# Reading a nanobody interface on a DUF7673 domain

## The starting design and how it sits

The target is a DUF7673 domain-containing protein from the bacterium *Methylomonas*, and "DUF" marks a domain of unknown function. The binder is a nanobody, a single antibody domain that usually reaches its target through three loops, CDR1 to CDR3. Residues are numbered sequentially along each chain.

Target sequence: MERFFRQIAEQDAERQTVTTVGLPALTRLAAVAERDTGQAGTVRAFLLSLYNGYRFPFNLTKLRGLDKALFDDCLAVLALDARATAKEIHHYLDNGDECFQRWAQGGAE

Starting binder sequence: QVQLQESGGGLVQAGGSLRLSCAASGSISSDYALTWYRQAPGKQREWVATMSSSGFRTYASSVEGRFTLSRDNAKNTVYLQMNSLKPEDTAVYYCNLFTSGVQYWGQGTQVTVSS

Backbone model:
């Protein structure tokens, strides 16, 4: 295999891996963001910051308050959005426009 | 503890359909995600589709448009409707439940699509 084609194949495999981990993680975080208690506020704020960072700035140190599983999901979603960008973050979810608008309207912390 | 029971696998001709079920029992919090994975012989396990407790659904590009997730809340069961099956869909299908930071796995159900 020529070096150029090997590099393309490796980049495609990496993007596929990031997507395969990131989409289920996004789906899990979205379920958490719908709740009113616990760590939901941090997860919701994190997702909104990927949706619109100017309107919803996010203090990264808030991630210290998440359980490990939720923290790992936030990292996976960040990688999905930054390393394998195919859509705006809310467009991966079938009701994403509606749910992000709902979270944005309740954006008081 | 949560227990998962998969069913609905079998042998089907290409172009056919199957419906997989994953029934969950035990203590499940109100926030969860149920994921289908599949693994063909000699290949890495592949994510197929995920449904959240809120009804959000995501699909791998290889199955989008052909596979559909649905849920029966009364039975605590998530279904994977698999249409337009191809030989490439042949694999053991596993359900995975993520709830309260913990993952639970089913034992798998074999799906075989003949050409």
């Amino acid at each position: 295999m020529e070096r150029f084609f090997r590099q393309i194949a490796e980049q495609d495999a990496e993007r596929q891996t990031v997507t395969t981990v990131g989409l289920p993680a996004l789906t899990r975080l979205a379920a958490v963001a719908e709740r009113d208690t616990g760590q939901a506020g941090t997860v919701r704020a994190f997702l909104l910051s990927l949706y619109n960072g100017y309107r919803f700035p996010f203090n990264l140190t808030k991630l210290r308050g998440l359980d490990k599983a939720l923290f790992d999901d936030c990292l996976a979603v960040l990688a999905l959005d930054a390393r394998a960008t195919a859509k705006e973050i809310h467009h991966y979810l079938d009701n994403g426009d509606e749910c992000f608008q709902r979270w944005a309207q309740g954006g008081a912390e | 503890q949560v227990q998962l029971q998969e069913s609905g696998g079998g042998l089907v001709q290409a172009g056919g359909s199957l419906r997989l079920s994953c029934a969950a029992s035990g203590s499940i919090s109100s926030d969860y995600a149920l994921t289908w994975y599949r693994q063909a012989p000699g290949k890495q396990r592949e994510w197929v589709a995920t449904m959240s407790s809120s009804g959000f659904r995501t699909y791998a590009s290889s199955v989008e448009g052909r596979f559909t997730l649905s849920r029966d809340n009364a039975k605590n069961t998530v279904y994977l409707q698999m249409n337009s099956l191809k030989p490439e869909d042949t694999a053991v299908y596993y359900c995975n439940l993520f709830t309260s930071g913990v993952q639970y796995w089913g034992q798998g159900t074999q799906v075989t699509v003949s050409s």

All the structures and outcomes below are computed; no experiment has confirmed any of them.

In the starting model, the binder sits on a mostly helical surface. CDR2 supplies much of the contact. Its T50 packs on the target's P24 and T27, S52 packs on T27, and T58 hydrogen-bonds to T27. F56 reaches A30, E34, L93 and C99, while R57 forms a salt bridge with the target's D94. From CDR1, D31 pairs with the target's R35 and A33 packs on R28. CDR3 adds F98, against the target's R28 and A69, and the framework residue W47 covers T20, L23 and P24.

Each mutation below is applied to the running best, which changes only when a design is predicted to bind better.

## CDR2 at T58

The first mutation is T58S, in CDR2. Here's the takeaway for T58S: predicted binding holds steady, and the starting design remains the running best. T58 hydrogen-bonds to the target's T27, and S58 does the same. Serine lacks threonine's methyl group but keeps its hydroxyl, which is probably why so little changes.

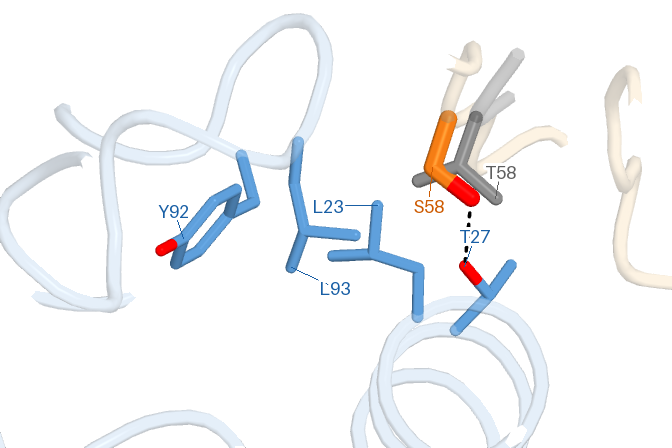
T58S in close-up, with the old side chain in gray, the new one in orange and the target's L23, T27, Y92 and L93 in blue. These views use one predicted model apiece and draw its polar contacts as dashes; a bond that most other predictions lack is treated as absent in the text.

The next design places a greasy side chain at the same position, T58L. T58L is predicted to weaken binding, and by a large margin, so it is set aside. The hydrogen bond to the target's T27 belongs to T58; with L58 the model settles on no reliable placement, so no new contacts can be read. Leucine cannot form a side-chain hydrogen bond, a likely part of the loss.

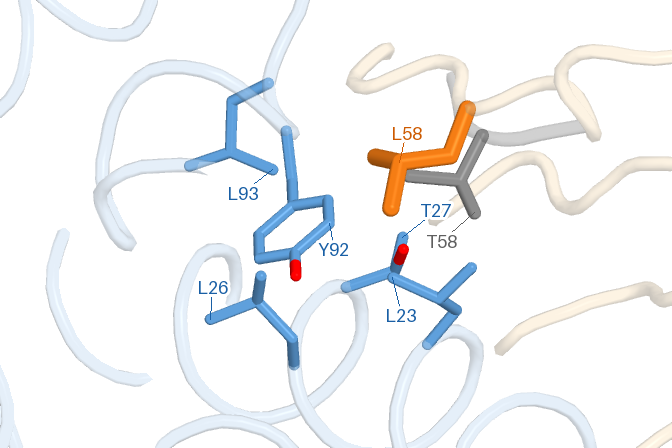
T58L in close-up, with the target's L23, L26, T27, Y92 and L93.

## CDR3 against R28 and A69

F98Y adds a hydroxyl to an aromatic ring in CDR3. Applied to the running best, F98Y is predicted to favor binding, and it is carried forward. F98 packs on the target's R28 and A69, whereas Y98 keeps only the R28 contact. The contact list therefore doesn't explain the gain. One possibility is that tyrosine's polar hydroxyl is better suited than a bare ring to the surroundings of a charged arginine.

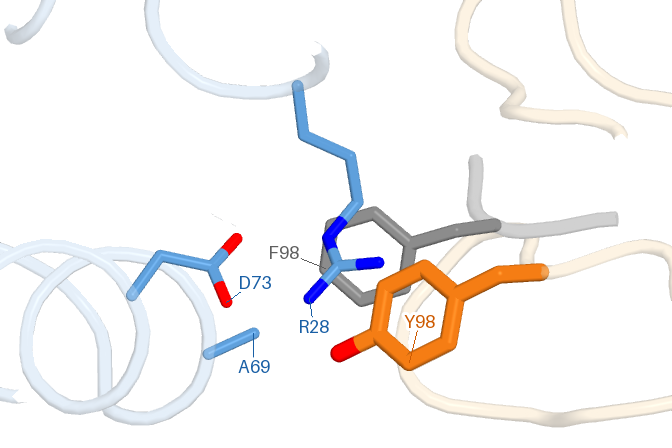
F98Y in close-up, with the target's R28, A69 and D73.

## CDR2 from S52 to R57

S52G removes a small side chain in CDR2. Here's the takeaway for S52G: predicted binding deteriorates sharply, and the running best keeps its serine. S52 packs on the target's T27, but the G52 model has no trustworthy pose to compare. Glycine has no side chain to offer T27, which may contribute to the loss.

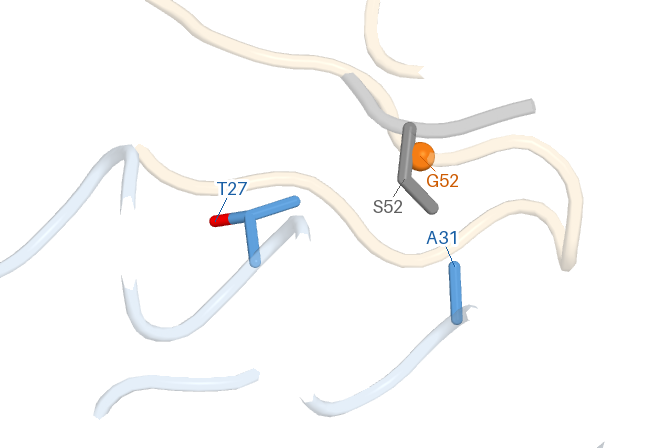
S52G in close-up, with the target's T27 and A31.

R57H changes the CDR2 residue facing the target's D94. R57H is predicted to weaken binding, so R57 stays. Arginine forms a salt bridge with D94. Histidine still packs there, and its backbone hydrogen-bonds to the backbone of D94, but the salt bridge is gone. Histidine is mostly uncharged at neutral pH, so a weaker attraction to the acidic D94 is the likely reason.

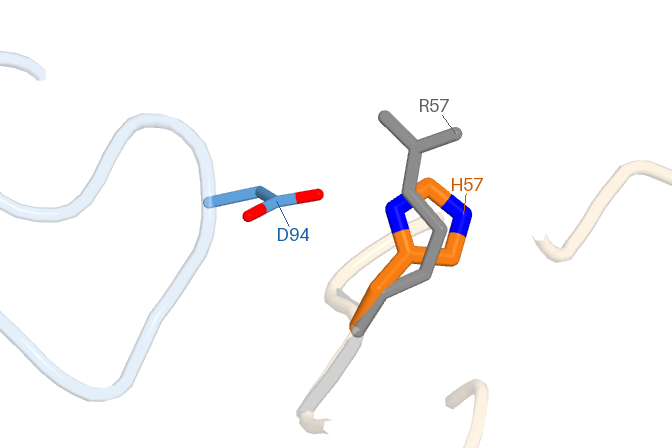
R57H in close-up, with the target's D94.

## CDR1 over R28

A33Q puts a longer, polar side chain in CDR1. Applied to the running best, A33Q is predicted to disfavor binding strongly, and it is not kept. A33 packs on the target's R28; for Q33 the model gives no dependable placement. The small alanine may sit where there is little room for glutamine, though without a reliable pose this remains a guess.

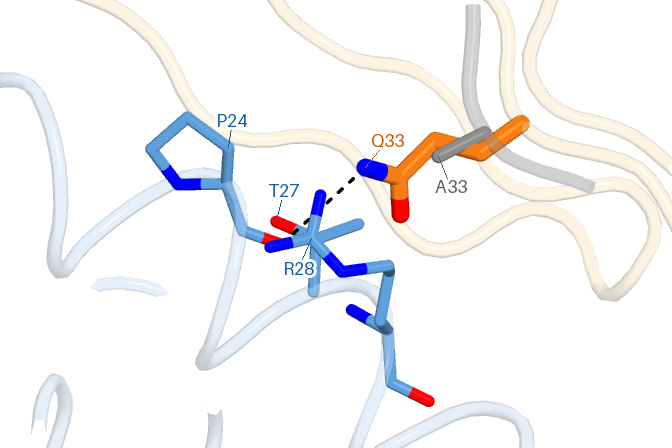
A33Q in close-up, with the target's P24, T27 and R28.

## The far half of CDR2

T58Y returns to the position that hydrogen-bonds to the target's T27. Here's the takeaway for T58Y: predicted binding deteriorates by a wide margin, and T58 is retained. The model finds no convincing pose for Y58. Tyrosine does carry a hydroxyl, but on a much larger side chain, so size is the probable obstacle.

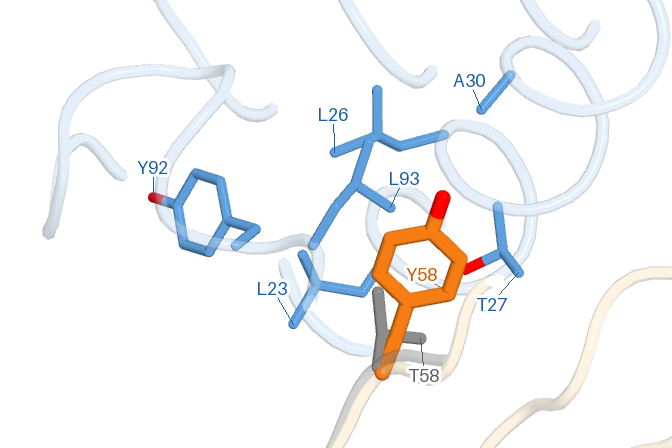
T58Y in close-up, with the variant laid onto the earlier design's pose and the target's L23, L26, T27, A30, Y92 and L93 drawn.

Y59R changes the neighboring CDR2 residue. Y59R is predicted to improve binding and becomes part of the running best. Y59 only grazes the target's D94, while R59 forms a salt bridge with it. Nearby, R57 now packs on D94 as well and T58 packs on the target's Y92, although S54 loses its packing on A31. A positive charge facing the negative D94 is the simplest explanation for the gain.

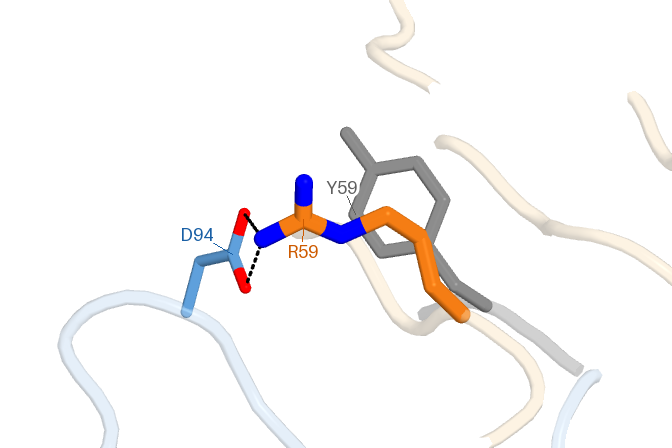
Y59R in close-up, with the target's D94.

F56T trims the large aromatic residue of CDR2. Applied to the running best, F56T is predicted to disfavor binding heavily, and F56 remains. F56 packs on the target's A30, A31, E34, L93 and C99; T56 reaches only T27 and L93. Elsewhere, the binder's Q44 gains a hydrogen bond to the target's T17, and S54 packs on A31. These additions don't appear to make up for the lost bulk.

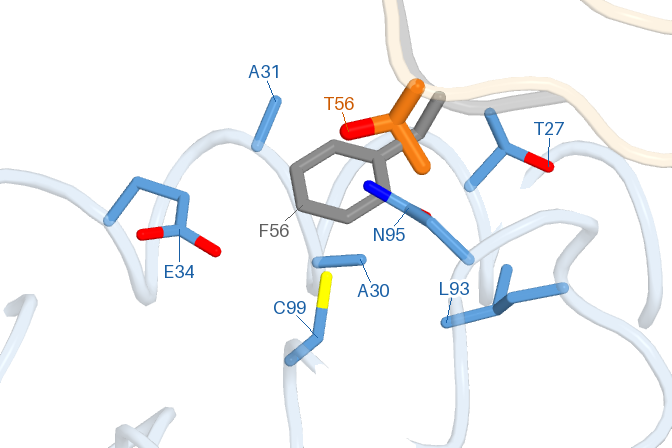
F56T in close-up, with the target's T27, A30, A31, E34, L93, N95 and C99.

## CDR3 beside R28

Y98F takes the hydroxyl back off the CDR3 ring. Here's the takeaway for Y98F: predicted binding deteriorates, so Y98 stays. Both rings pack on the target's R28, and the F98 version even gains packing between S54 and the target's A31. The contacts don't account for the loss, but it agrees with the earlier F98Y result: the hydroxyl seems to help here.

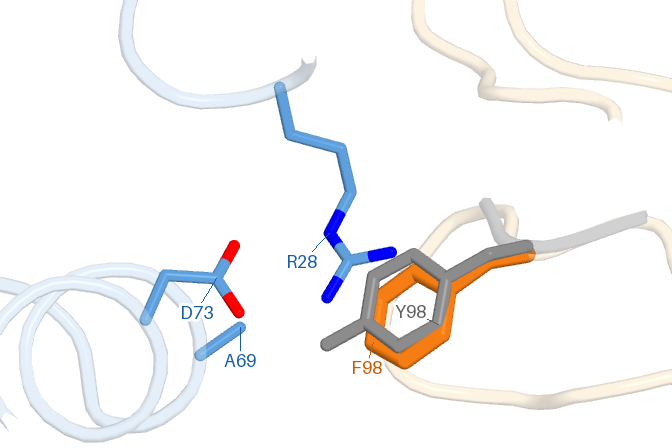
Y98F in close-up, with the target's R28, A69 and D73.

## CDR2 between T27 and D94

R57K exchanges one positively charged residue for another. R57K is predicted to have no real effect on binding, and the running best keeps arginine. R57 has a salt bridge with the target's D94, packing against it, and a backbone-to-backbone hydrogen bond. K57 retains the last two, but the salt bridge is absent from its model. Lysine still carries the positive charge that histidine mostly lacks, which may be why it is tolerated.

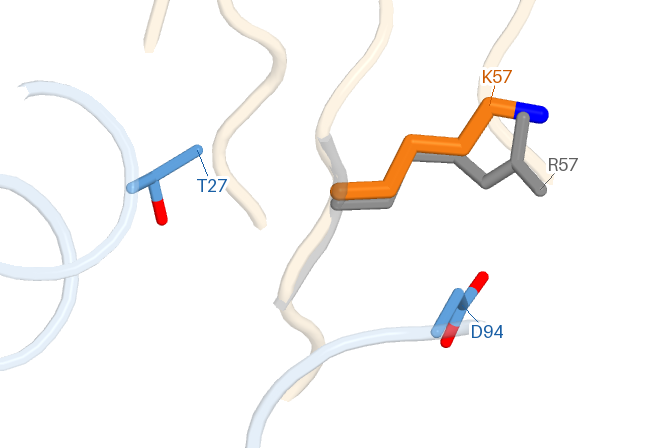
R57K in close-up, with the target's T27 and D94.

S52G is now tested again, in a background that carries Y98 and R59. Applied to the running best, S52G is predicted to disfavor binding strongly, as before. S52 lightly touches the target's T27 and A31; G52 touches only T27, and T58 loses its hydrogen bond to T27. Losing even a small polar side chain seems costly at this position.

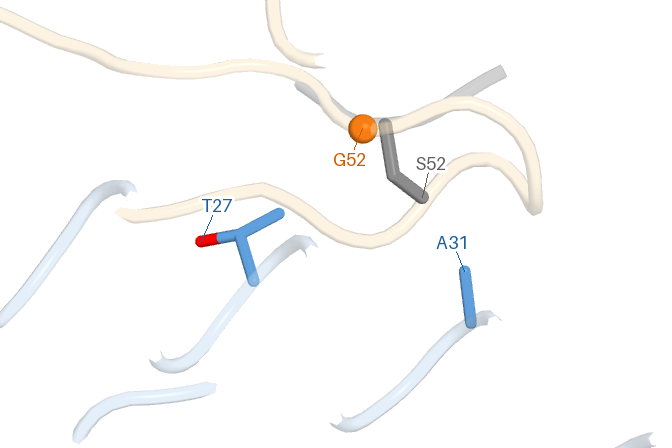
S52G in the updated background, with the target's T27 and A31.

F56Q replaces the CDR2 phenylalanine with a long polar residue. Here's the takeaway for F56Q: predicted binding deteriorates, and F56 is kept. Q56 packs on the target's A30 and hydrogen-bonds to E34, but loses the packing on A31, L93 and C99. S54 gains packing on A31. The new hydrogen bond probably doesn't repay the loss of broad aromatic contact.

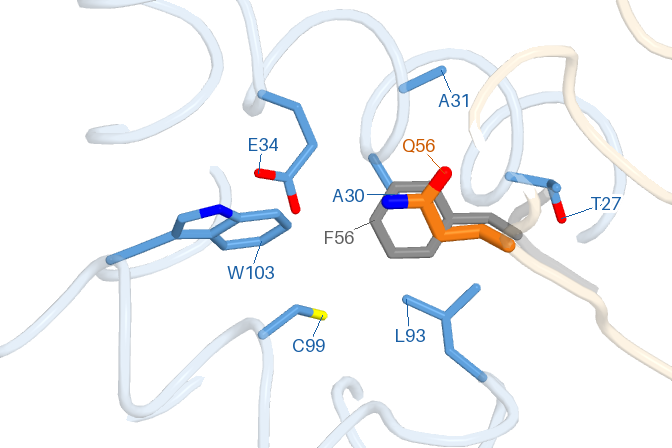
F56Q in close-up, with the target's T27, A30, A31, E34, L93, C99 and W103.

S52D adds a negative charge in CDR2. S52D is predicted to weaken binding by a large margin and is dropped. On contacts alone it looks favorable: D52 packs on the target's T27 and A31, which S52 only grazes, and F56 also packs on N95. The contacts don't explain the result. One possible cost is burying a charge for which the model shows no salt bridge.

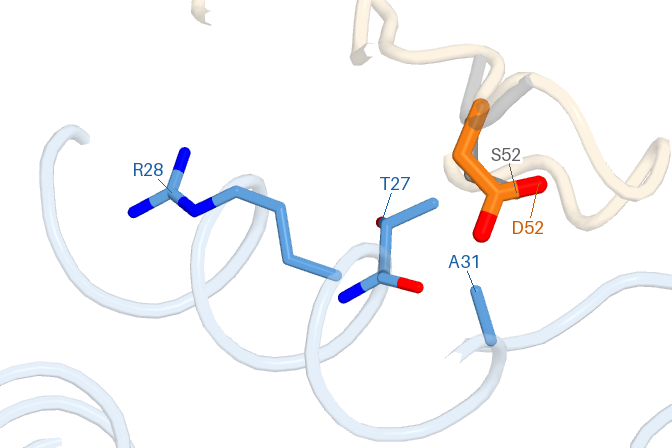
S52D in close-up, with the target's T27, R28 and A31.

## CDR3 near A69

G101V gives a CDR3 glycine a branched side chain. Applied to the running best, G101V is predicted to disfavor binding, so G101 stays. The glycine makes only a light touch on the target's A69, and V101 has no steady contact with the target. The added bulk may disturb the loop, but so slight a change in contact is thin evidence.

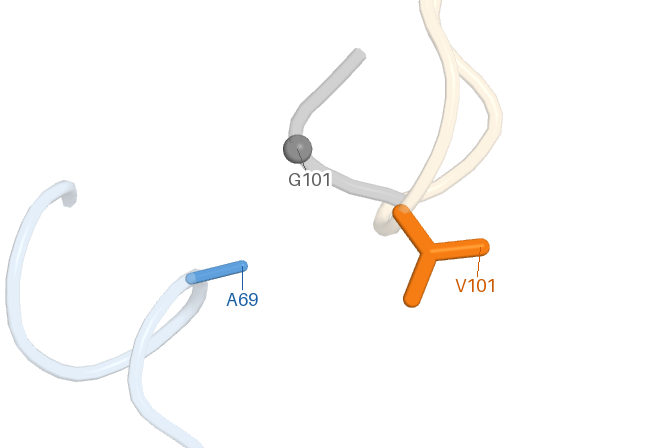
G101V in close-up, with the target's A69.

## CDR2 and CDR1 from T27 to R35

S52V tries a greasy side chain at S52. Here's the takeaway for S52V: predicted binding deteriorates markedly, and serine is retained. V52 packs on the target's T27, R28 and A31, more than S52 does. Q44 gains a hydrogen bond to T17 and T58 packs on T27, while R57 loses its packing on D94 and T58 its packing on Y92. Valine has no polar group, which may matter more here than added contact.

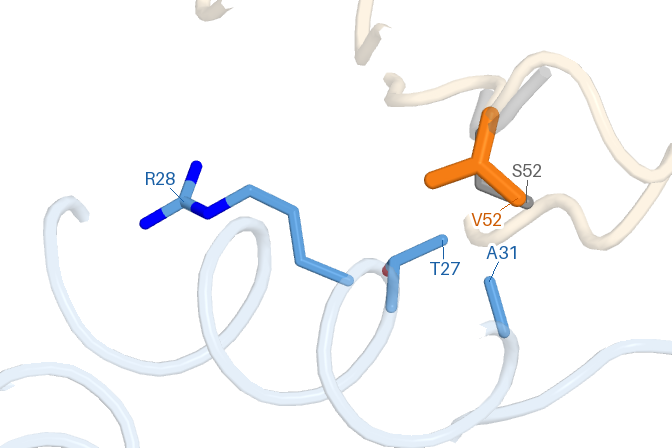
S52V in close-up, with the target's T27, R28 and A31.

D31Y removes a negative charge from CDR1. D31Y is predicted to weaken binding, and D31 remains. The aspartate forms a salt bridge with the target's R35, while Y31 just brushes A31 and R35. S54 packs on A31 in this model, yet losing the opposite-charge pairing with R35 is the likely cause of the decline.

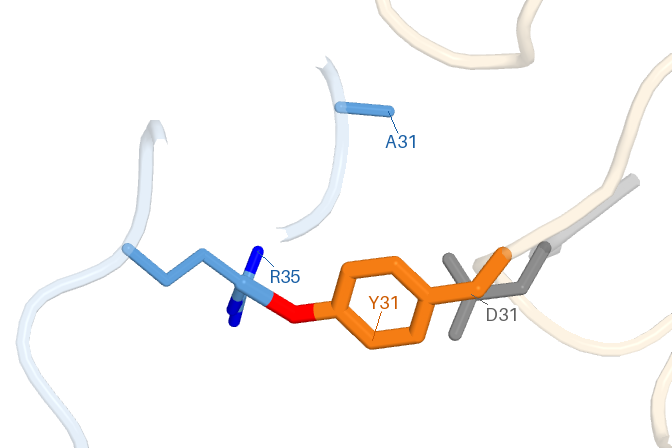
D31Y in close-up, with the target's A31 and R35.

S54G removes a small side chain from CDR2. Applied to the running best, S54G is predicted to favor binding, and it is carried forward. S54 makes a glancing contact with the target's A31, and G54 has no steady contact at all. Meanwhile, the side chain of S52 gains a hydrogen bond to the backbone of T27. That new bond may account for the gain, though the link is an inference.

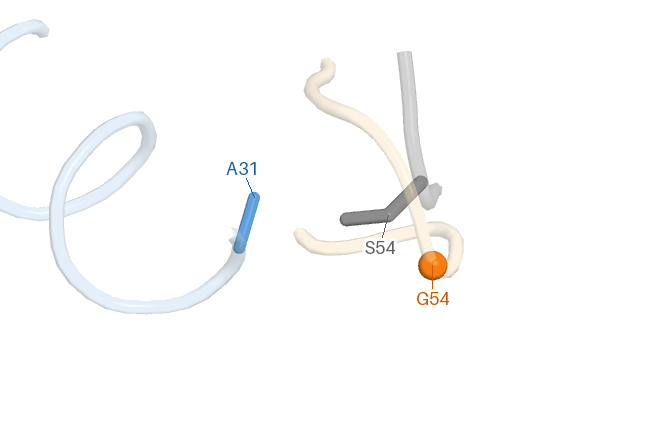
S54G in close-up, with the target's A31.

T50Y enlarges a CDR2 residue. Here's the takeaway for T50Y: predicted binding deteriorates severely, and T50 stays. T50 packs on the target's P24 and T27, whereas the Y50 model offers no pose firm enough to interpret. Tyrosine is far larger than threonine, so crowding is a reasonable suspicion.

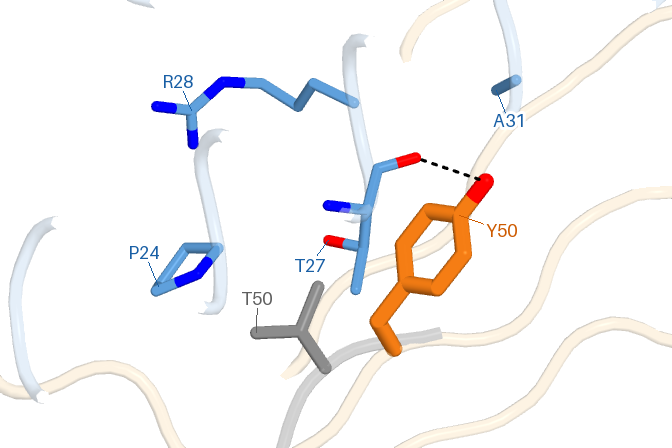
T50Y in close-up, with the target's P24, T27, R28 and A31.

## The finished interface

The overall best design carries F98Y, Y59R and S54G. It is predicted to bind far better than the start, and its modelled interface earns moderate confidence.

Final binder sequence: QVQLQESGGGLVQAGGSLRLSCAASGSISSDYALTWYRQAPGKQREWVATMSSGGFRTRASSVEGRFTLSRDNAKNTVYLQMNSLKPEDTAVYYCNLYTSGVQYWGQGTQVTVSS

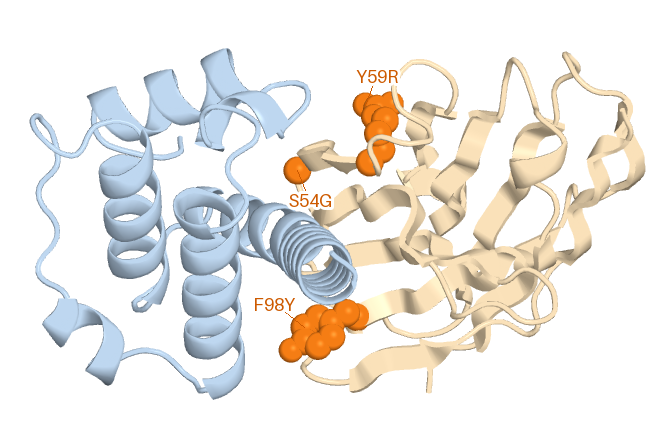
The whole final complex, with the target in pale blue, the binder in pale orange and the side chains that differ from the start as orange spheres.

## What this target wants from a binder

The predictions favor charge matched to charge at the edges. The target's acidic D94 draws positive side chains: R59 and R57 both form salt bridges with it in the final model. Lysine is tolerated at 57, while histidine is predicted to be worse. The target's basic R35 calls for a negative residue, supplied by D31.

Between these charges, F56 covers A30, A31, E34, C99 and W103. The predictions favor a large aromatic side chain here and disfavor threonine or glutamine. At position 98, beside the target's R28, they favor tyrosine over phenylalanine in both directions tested, although the contacts don't show why.

Around the target's T27, small hydroxyl-bearing residues do best. Threonine and serine are about equal at 58, while leucine and tyrosine are predicted to be much worse. Serine at 52 outranks glycine, aspartate and valine, even where the replacements touch more of the target. More contact, then, doesn't guarantee a better prediction.

Small residues are also favored at 33 and 50, though only one larger replacement was tried at each. Glycine is preferred to serine at 54 and to valine at 101. W47, on T20, L23 and P24, and E64, in a salt bridge with the target's K87, contribute to the final model, but neither was varied, so their importance remains untested.